# Reading the interface between a minibinder and Leptospira MsrA

The target was peptide methionine sulfoxide reductase MsrA from Leptospira borgpetersenii serovar Hardjo-bovis, an enzyme that repairs oxidized methionine. The site combined aromatic side chains on helices with several mostly polar loops.

Target sequence: MEQATLGGGCFWCLEAVYQMVEGIESVVSGYAAGQTKNPDYRSVCSGTTGHAETVQITFDSKVISYFEILEIFWISHDPTTLNRQGNDVGIQYRSIIPYHSPEQKKQAEQSIQKAGEHFSDPIVTQVEILKEFYPAEDYHQNYFRTNPKQAYCHYVIKPKIDKYLKTGFKVKKEGS

Starting minibinder, 69 residues: RKRIFEKFGERDFFDLIDDFLEENPDLSREEKKRRIYDWIENNLTPELKEKPLKLARKYLDLIIDYHEQ

All structures and binding outcomes here were computed, and none was measured. Each step was compared with the baseline, meaning the best design up to that point. Substitutions always refer to the binder.

## Helix 1 and the Asn87 loop

Step 1 was E10N+Y66E. Glu10 had packed and hydrogen-bonded with target Asn87, and its backbone had bonded to the like-charged Asp88. Tyr66, on helix 3, had lain against target Lys149, His154 and Tyr155 and bonded to the Pro148 backbone. Computed binding went down. No reliable pose emerged, and neither substitution could be blamed alone.

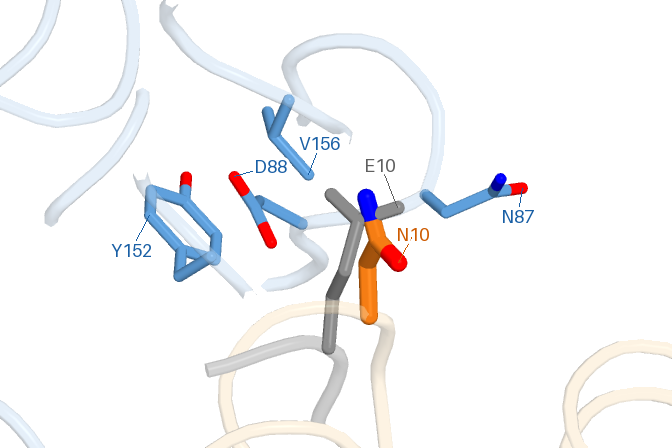
E10N near Asn87, Asp88, Tyr152 and Val156, with the old side chain gray, the new one orange and target residues blue. The close-ups each come from a single predicted structure, whose polar contacts are dashed; the text counts only contacts that most of the models share.

Step 2, F14I, replaced a helix 1 ring nestled among target Ala151, Tyr152, Tyr155 and Val156. Predicted affinity was lower. The new geometry was uncertain, but a smaller, branched side chain probably could not cover this hydrophobic patch as phenylalanine did.

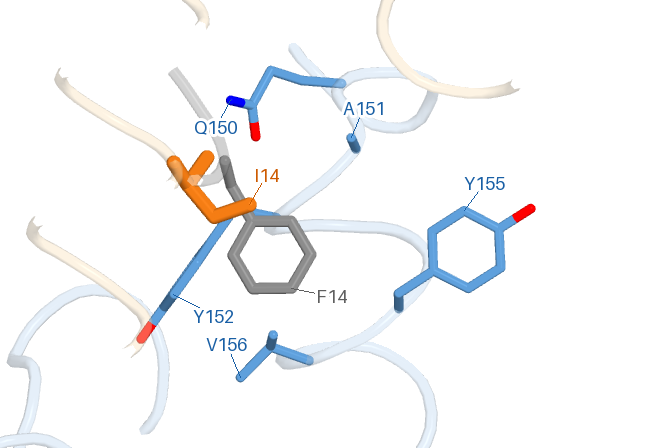
F14I beside target Ala151, Tyr152, Tyr155 and Val156.

Step 3, F14I+D18Y, repeated that substitution and also replaced Asp18, which had touched target Gln150 and hydrogen-bonded to the Ala151 backbone. The pair was predicted to destabilize the complex. Its contacts could not be trusted, but an aromatic ring one turn along evidently did not make up for losing Phe14.

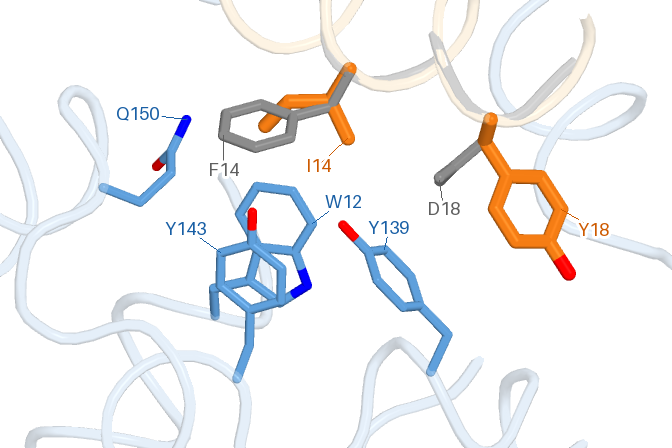
F14I+D18Y near target Trp12, Tyr139, Tyr143 and Gln150, with the old binder laid onto the new pose.

Step 4 was K51R on helix 3, where lysine had hydrogen-bonded to the backbone of target Asn87. Computed binding was about the same. Arginine kept that bond, added another to Asn87 and packed against Asn87 and Val89. It also approached target Arg84, so repulsion may have offset the gains.

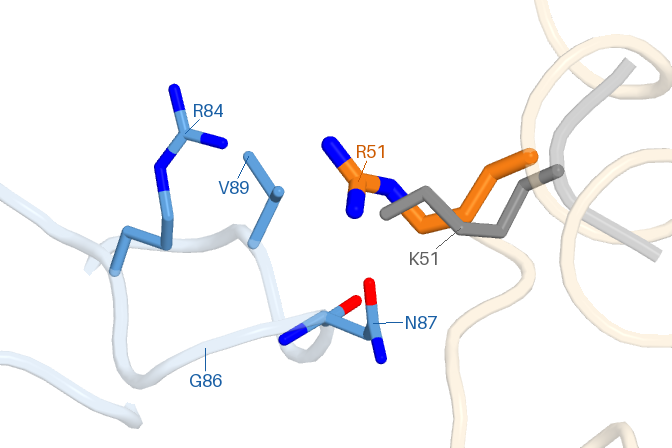
K51R beside target Arg84, Gly86, Asn87 and Val89.

## Helix 3 at Tyr155, and the Cys10 pocket

Step 5 combined K2E+L62P. Lys2, in a loop, had no lasting target contact, while Leu62 had rested on target Tyr155 and bonded to it through its own backbone. Predicted affinity hardly moved. Proline usually strains a helix, and without a dependable pose this tolerance went unexplained.

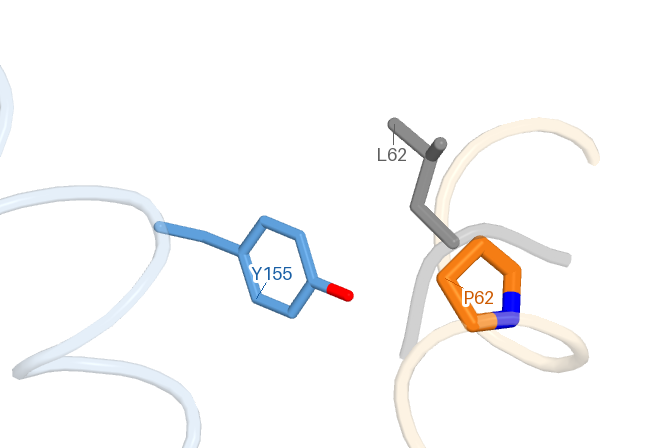
L62P next to target Tyr155.

In step 6, L62V shortened the same leucine lying against target Tyr155. The variant was predicted to bind more weakly, with its placement unresolved. Valine's branching close to the backbone may have suited this helical position poorly. Lost reach alone seemed unlikely, given the proline result.

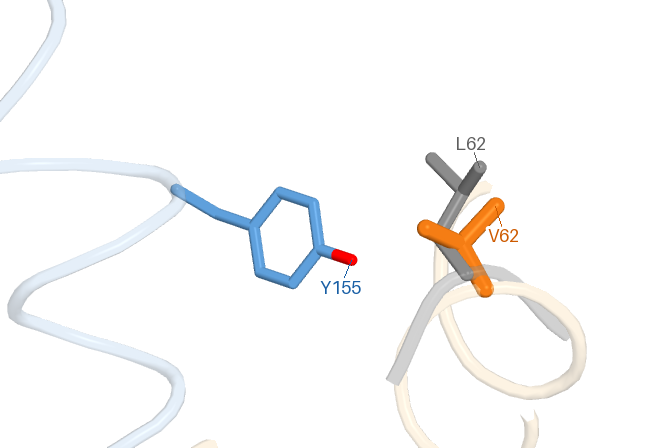
L62V next to target Tyr155.

Step 7, Y66D, removed the ring that had contacted target Lys149, His154, Tyr155 and the Pro148 backbone. Computed binding held roughly steady. Aspartate hydrogen-bonded to Tyr155, and binder Lys7 picked up target Gly90. Either these contacts compensated or the tyrosine had contributed little.

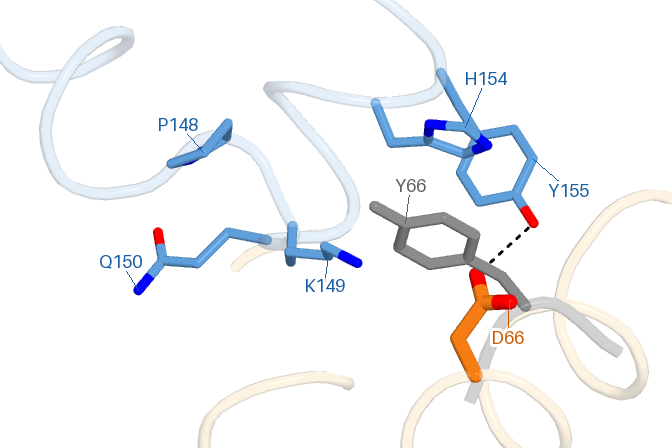
Y66D near target Pro148, Lys149, His154 and Tyr155.

Step 8 was R11Y on helix 1. Arg11 had reached in among target Cys10, Trp12, Tyr41 and Tyr152, making a hydrogen bond to Tyr41 and a salt bridge with Glu53. The substitution was predicted to destabilize the complex. No convincing pose resulted, but tyrosine presumably could not replace a long, flexible chain with a positive tip.

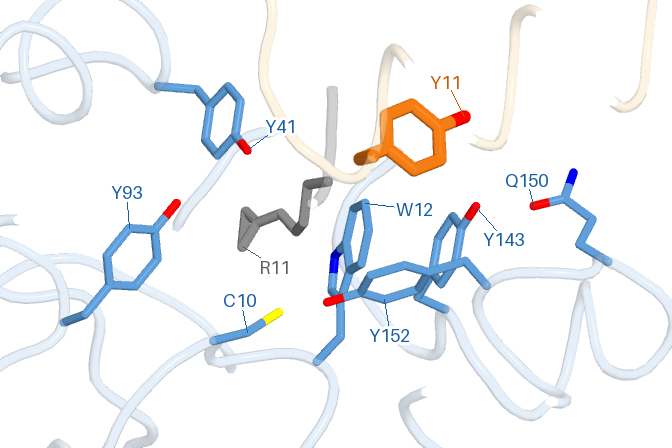
R11Y among target Cys10, Trp12, Tyr41, Tyr93 and Tyr152.

Step 9, Y66R, again exchanged the tyrosine lying along target Lys149, His154 and Tyr155. Predicted affinity was essentially unchanged, so the starting design remained the baseline. Arginine could not be placed reliably, though similar outcomes for opposite charges suggested that charge mattered little here.

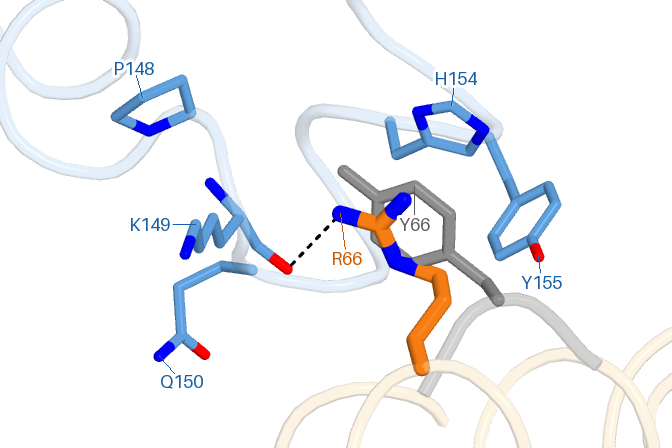
Y66R near target Pro148, Lys149, His154 and Tyr155.

## From Trp12 to the His154 helix

Step 10 was D15I, at a helix 1 aspartate that had only grazed target Tyr143 and Gln150. Computed binding went up, and D15I joined the baseline. Isoleucine packed against target Trp12, so a nonpolar contact with the indole ring was a plausible reason.

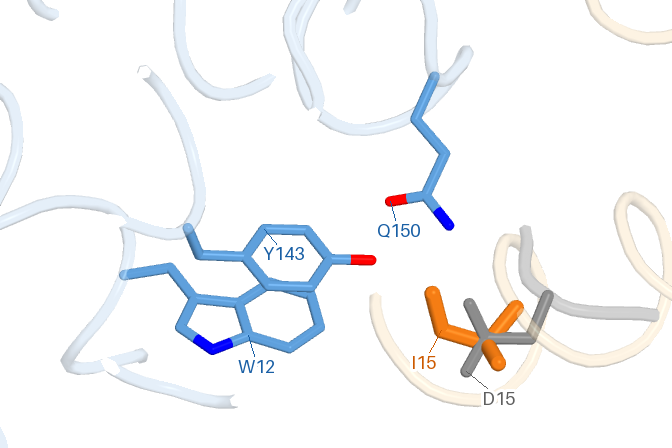
D15I beside target Trp12, Tyr143 and Gln150.

Step 11, F14V+L62A, trimmed two residues that had shared target Tyr155, with Phe14 also covering Ala151, Tyr152 and Val156. Predicted affinity was far lower, and the pose was uncertain. Shrinking both probably left this patch poorly covered, although their separate costs were unknown.

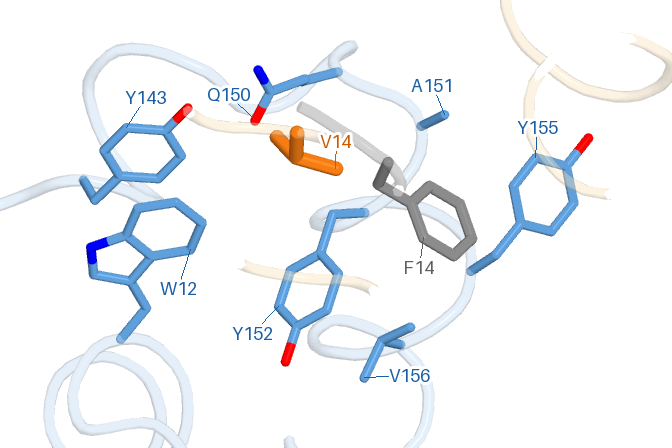
F14V near target Ala151, Tyr152, Tyr155 and Val156.

Step 12 was E10A+Y66L. Glu10 had still engaged target Asn87 and Asp88. In this baseline, Tyr66 had bonded to the backbone of target Lys149 and touched Lys149, Gln150, Ala151, His154 and Tyr155. The design was predicted to bind more tightly, and both substitutions were carried forward.

Ala10 stayed against Asn87, while Leu66 packed with Ala151, His154 and Tyr155. Elsewhere, binder Arg11, Asp18 and Tyr59 gained contacts with target Asp88, Ala151 and Tyr155, respectively. Removing an acid near Asp88 may have helped, as may leucine's compact hydrophobic fit, but neither substitution was tested alone.

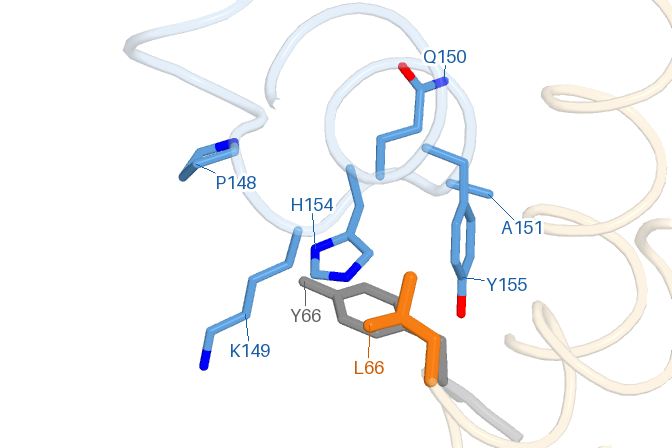
Y66L beside target Lys149, Ala151, His154 and Tyr155.

Step 13, Y59M+L66Q, altered two helix 3 residues that had both touched target Tyr155, with Leu66 also meeting Ala151 and His154. Computed binding went down sharply. Met59 still reached Tyr155, whereas Gln66 packed only against His154 and bonded to the Lys149 backbone. Binder Leu62 also lost its packing with Tyr155. Thinner coverage of that ring was a possible cause, and either substitution could have contributed.

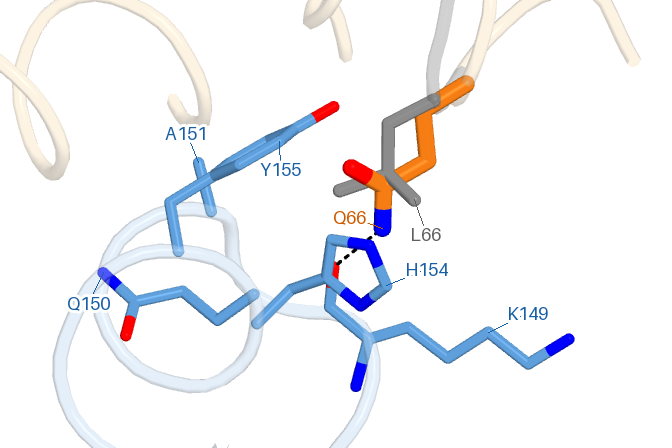
L66Q near target Lys149, Ala151, His154 and Tyr155.

## The binder's N-terminal loop and target Ser46

Step 14 was K7N+L62P. Lys7 had leaned on target Ser46, and Leu62 had kept its packing and backbone bond with Tyr155. Predicted affinity stayed level, and neither substitution was kept. Asn7 touched target Cys45 and bonded to its backbone, while Pro62 preserved both Tyr155 contacts, perhaps explaining why it was tolerated. Binder Asp12 gained a hydrogen bond to target Tyr41 and a salt bridge with Arg42, to no net benefit.

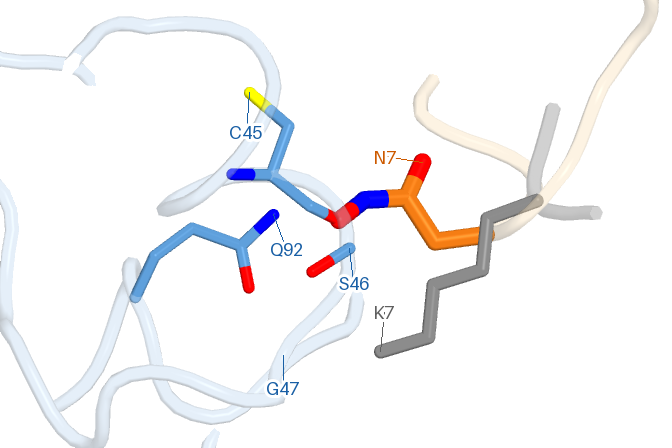
K7N beside target Cys45, Ser46, Gly47 and Gln92.

Step 15, K7Y+R11Y, replaced both the lysine at target Ser46 and the pocket arginine, which had bonded to target Tyr41, Tyr93 and Glu53. The variant was predicted to bind much more weakly and had no trustworthy pose. Losing the salt bridge probably contributed, as in step 8, but the different baseline left the share of K7Y unclear.

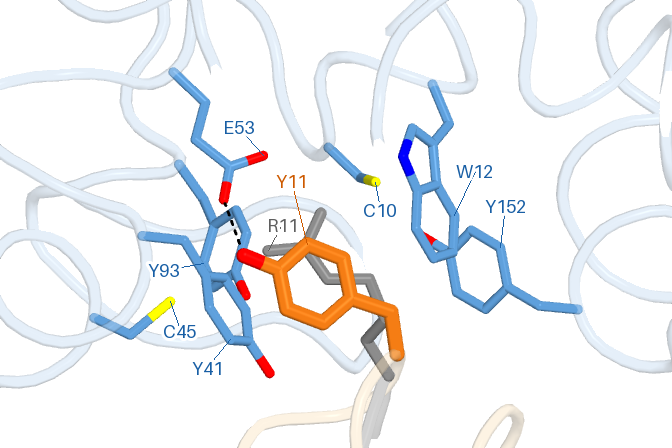
R11Y among target Cys10, Trp12, Tyr41, Glu53 and Tyr93.

Step 16 paired I4W+Y59L. Ile4, in the loop, had made no consistent target contact, and Tyr59 had rested against target Tyr155. The pair was predicted to destabilize the complex greatly. Trp4 spread over target Ser46, Gly47, Gly90 and Ile91, and Leu59 kept Tyr155, but binder Ile15 lost target Trp12. The bulky tryptophan may have shifted the binder, or position 59 may have needed its ring, which would also fit step 13.

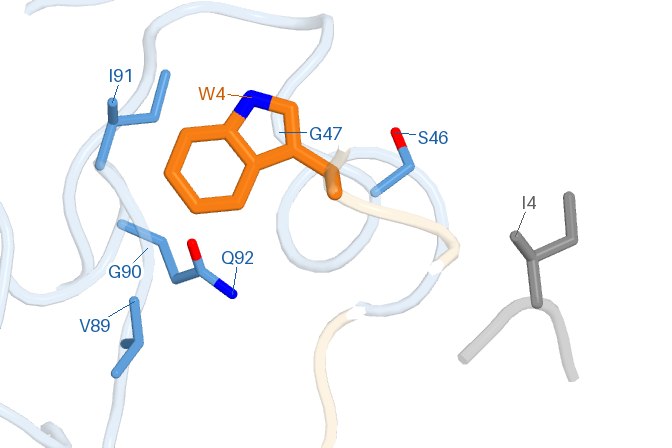
I4W near target Ser46, Gly47, Gly90 and Ile91, with the old binder laid onto the new pose.

## The edges at Asn87 and Trp12

Step 17 was K51Q, at a lysine that by then only brushed target Asn87 and Val89. Predicted affinity was higher, and K51Q entered the baseline. Glutamine packed against Asn87 and hydrogen-bonded to its backbone, although binder Ile15 lost its packing with target Trp12 and Arg11 its backbone bond to Asp88. A neutral donor may have suited a loop carrying target Arg84 better than lysine or arginine did.

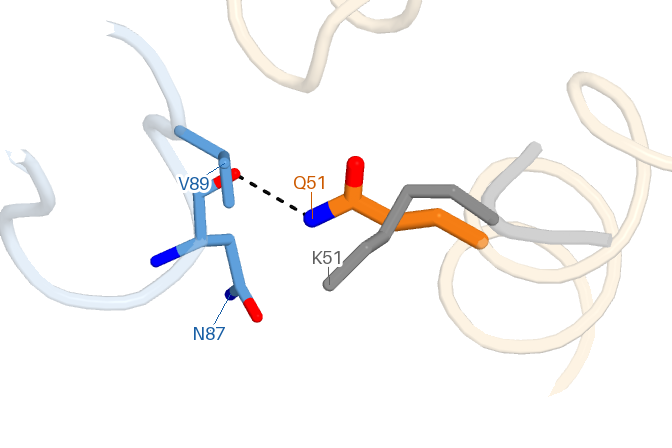
K51Q beside target Asn87 and Val89.

Step 18, I15E, replaced an isoleucine that was now only in glancing contact with target Trp12 and Gln150. Computed binding was little changed, so Ile15 stayed. Glutamate found no regular partner, and binder Arg11 lost its bond to target Tyr93. This suggested that the gain in step 10 owed more to Trp12 packing, since faded, than to removing a negative charge.

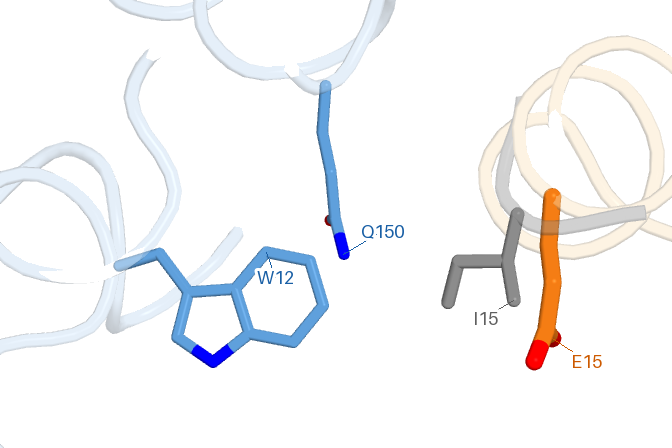
I15E near target Trp12 and Gln150.

## The whole interface

The best design came from step 17 and carried E10A+D15I+K51Q+Y66L. It was predicted to bind far more tightly than the start, with moderate confidence in the modelled interface.

Final sequence: RKRIFEKFGARDFFILIDDFLEENPDLSREEKKRRIYDWIENNLTPELKEQPLKLARKYLDLIIDLHEQ

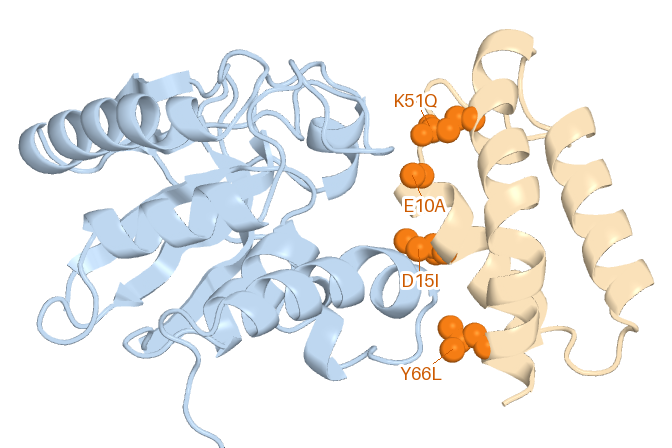
The final complex, with the target pale blue, the binder pale orange and the side chains of E10A+D15I+K51Q+Y66L as orange spheres.

The predictions favored two anchors on binder helix 1: arginine at 11, reaching through the target's aromatic pocket to Glu53, and phenylalanine at 14, covering target Ala151, Tyr152 and Val156. Nearby, binder Asp18 held the Ala151 backbone. On helix 3, they favored a hydrophobic face of Tyr59, Leu62, Ile63 and Leu66 around target Tyr155, although Ile63 was never varied and Tyr59 was changed only in pairs.

At the target's Asn87 loop, the predictions favored a neutral hydrogen-bond donor at binder position 51, and a small alanine at 10 when accompanied by Leu66. Isoleucine at 15 appeared useful only while it packed against Trp12. The changes to avoid were tyrosine at 11, smaller branched residues at 14, valine at 62, and the combinations that removed Tyr59. Extra contacts from the binder's N-terminal loop were no guarantee of higher predicted affinity.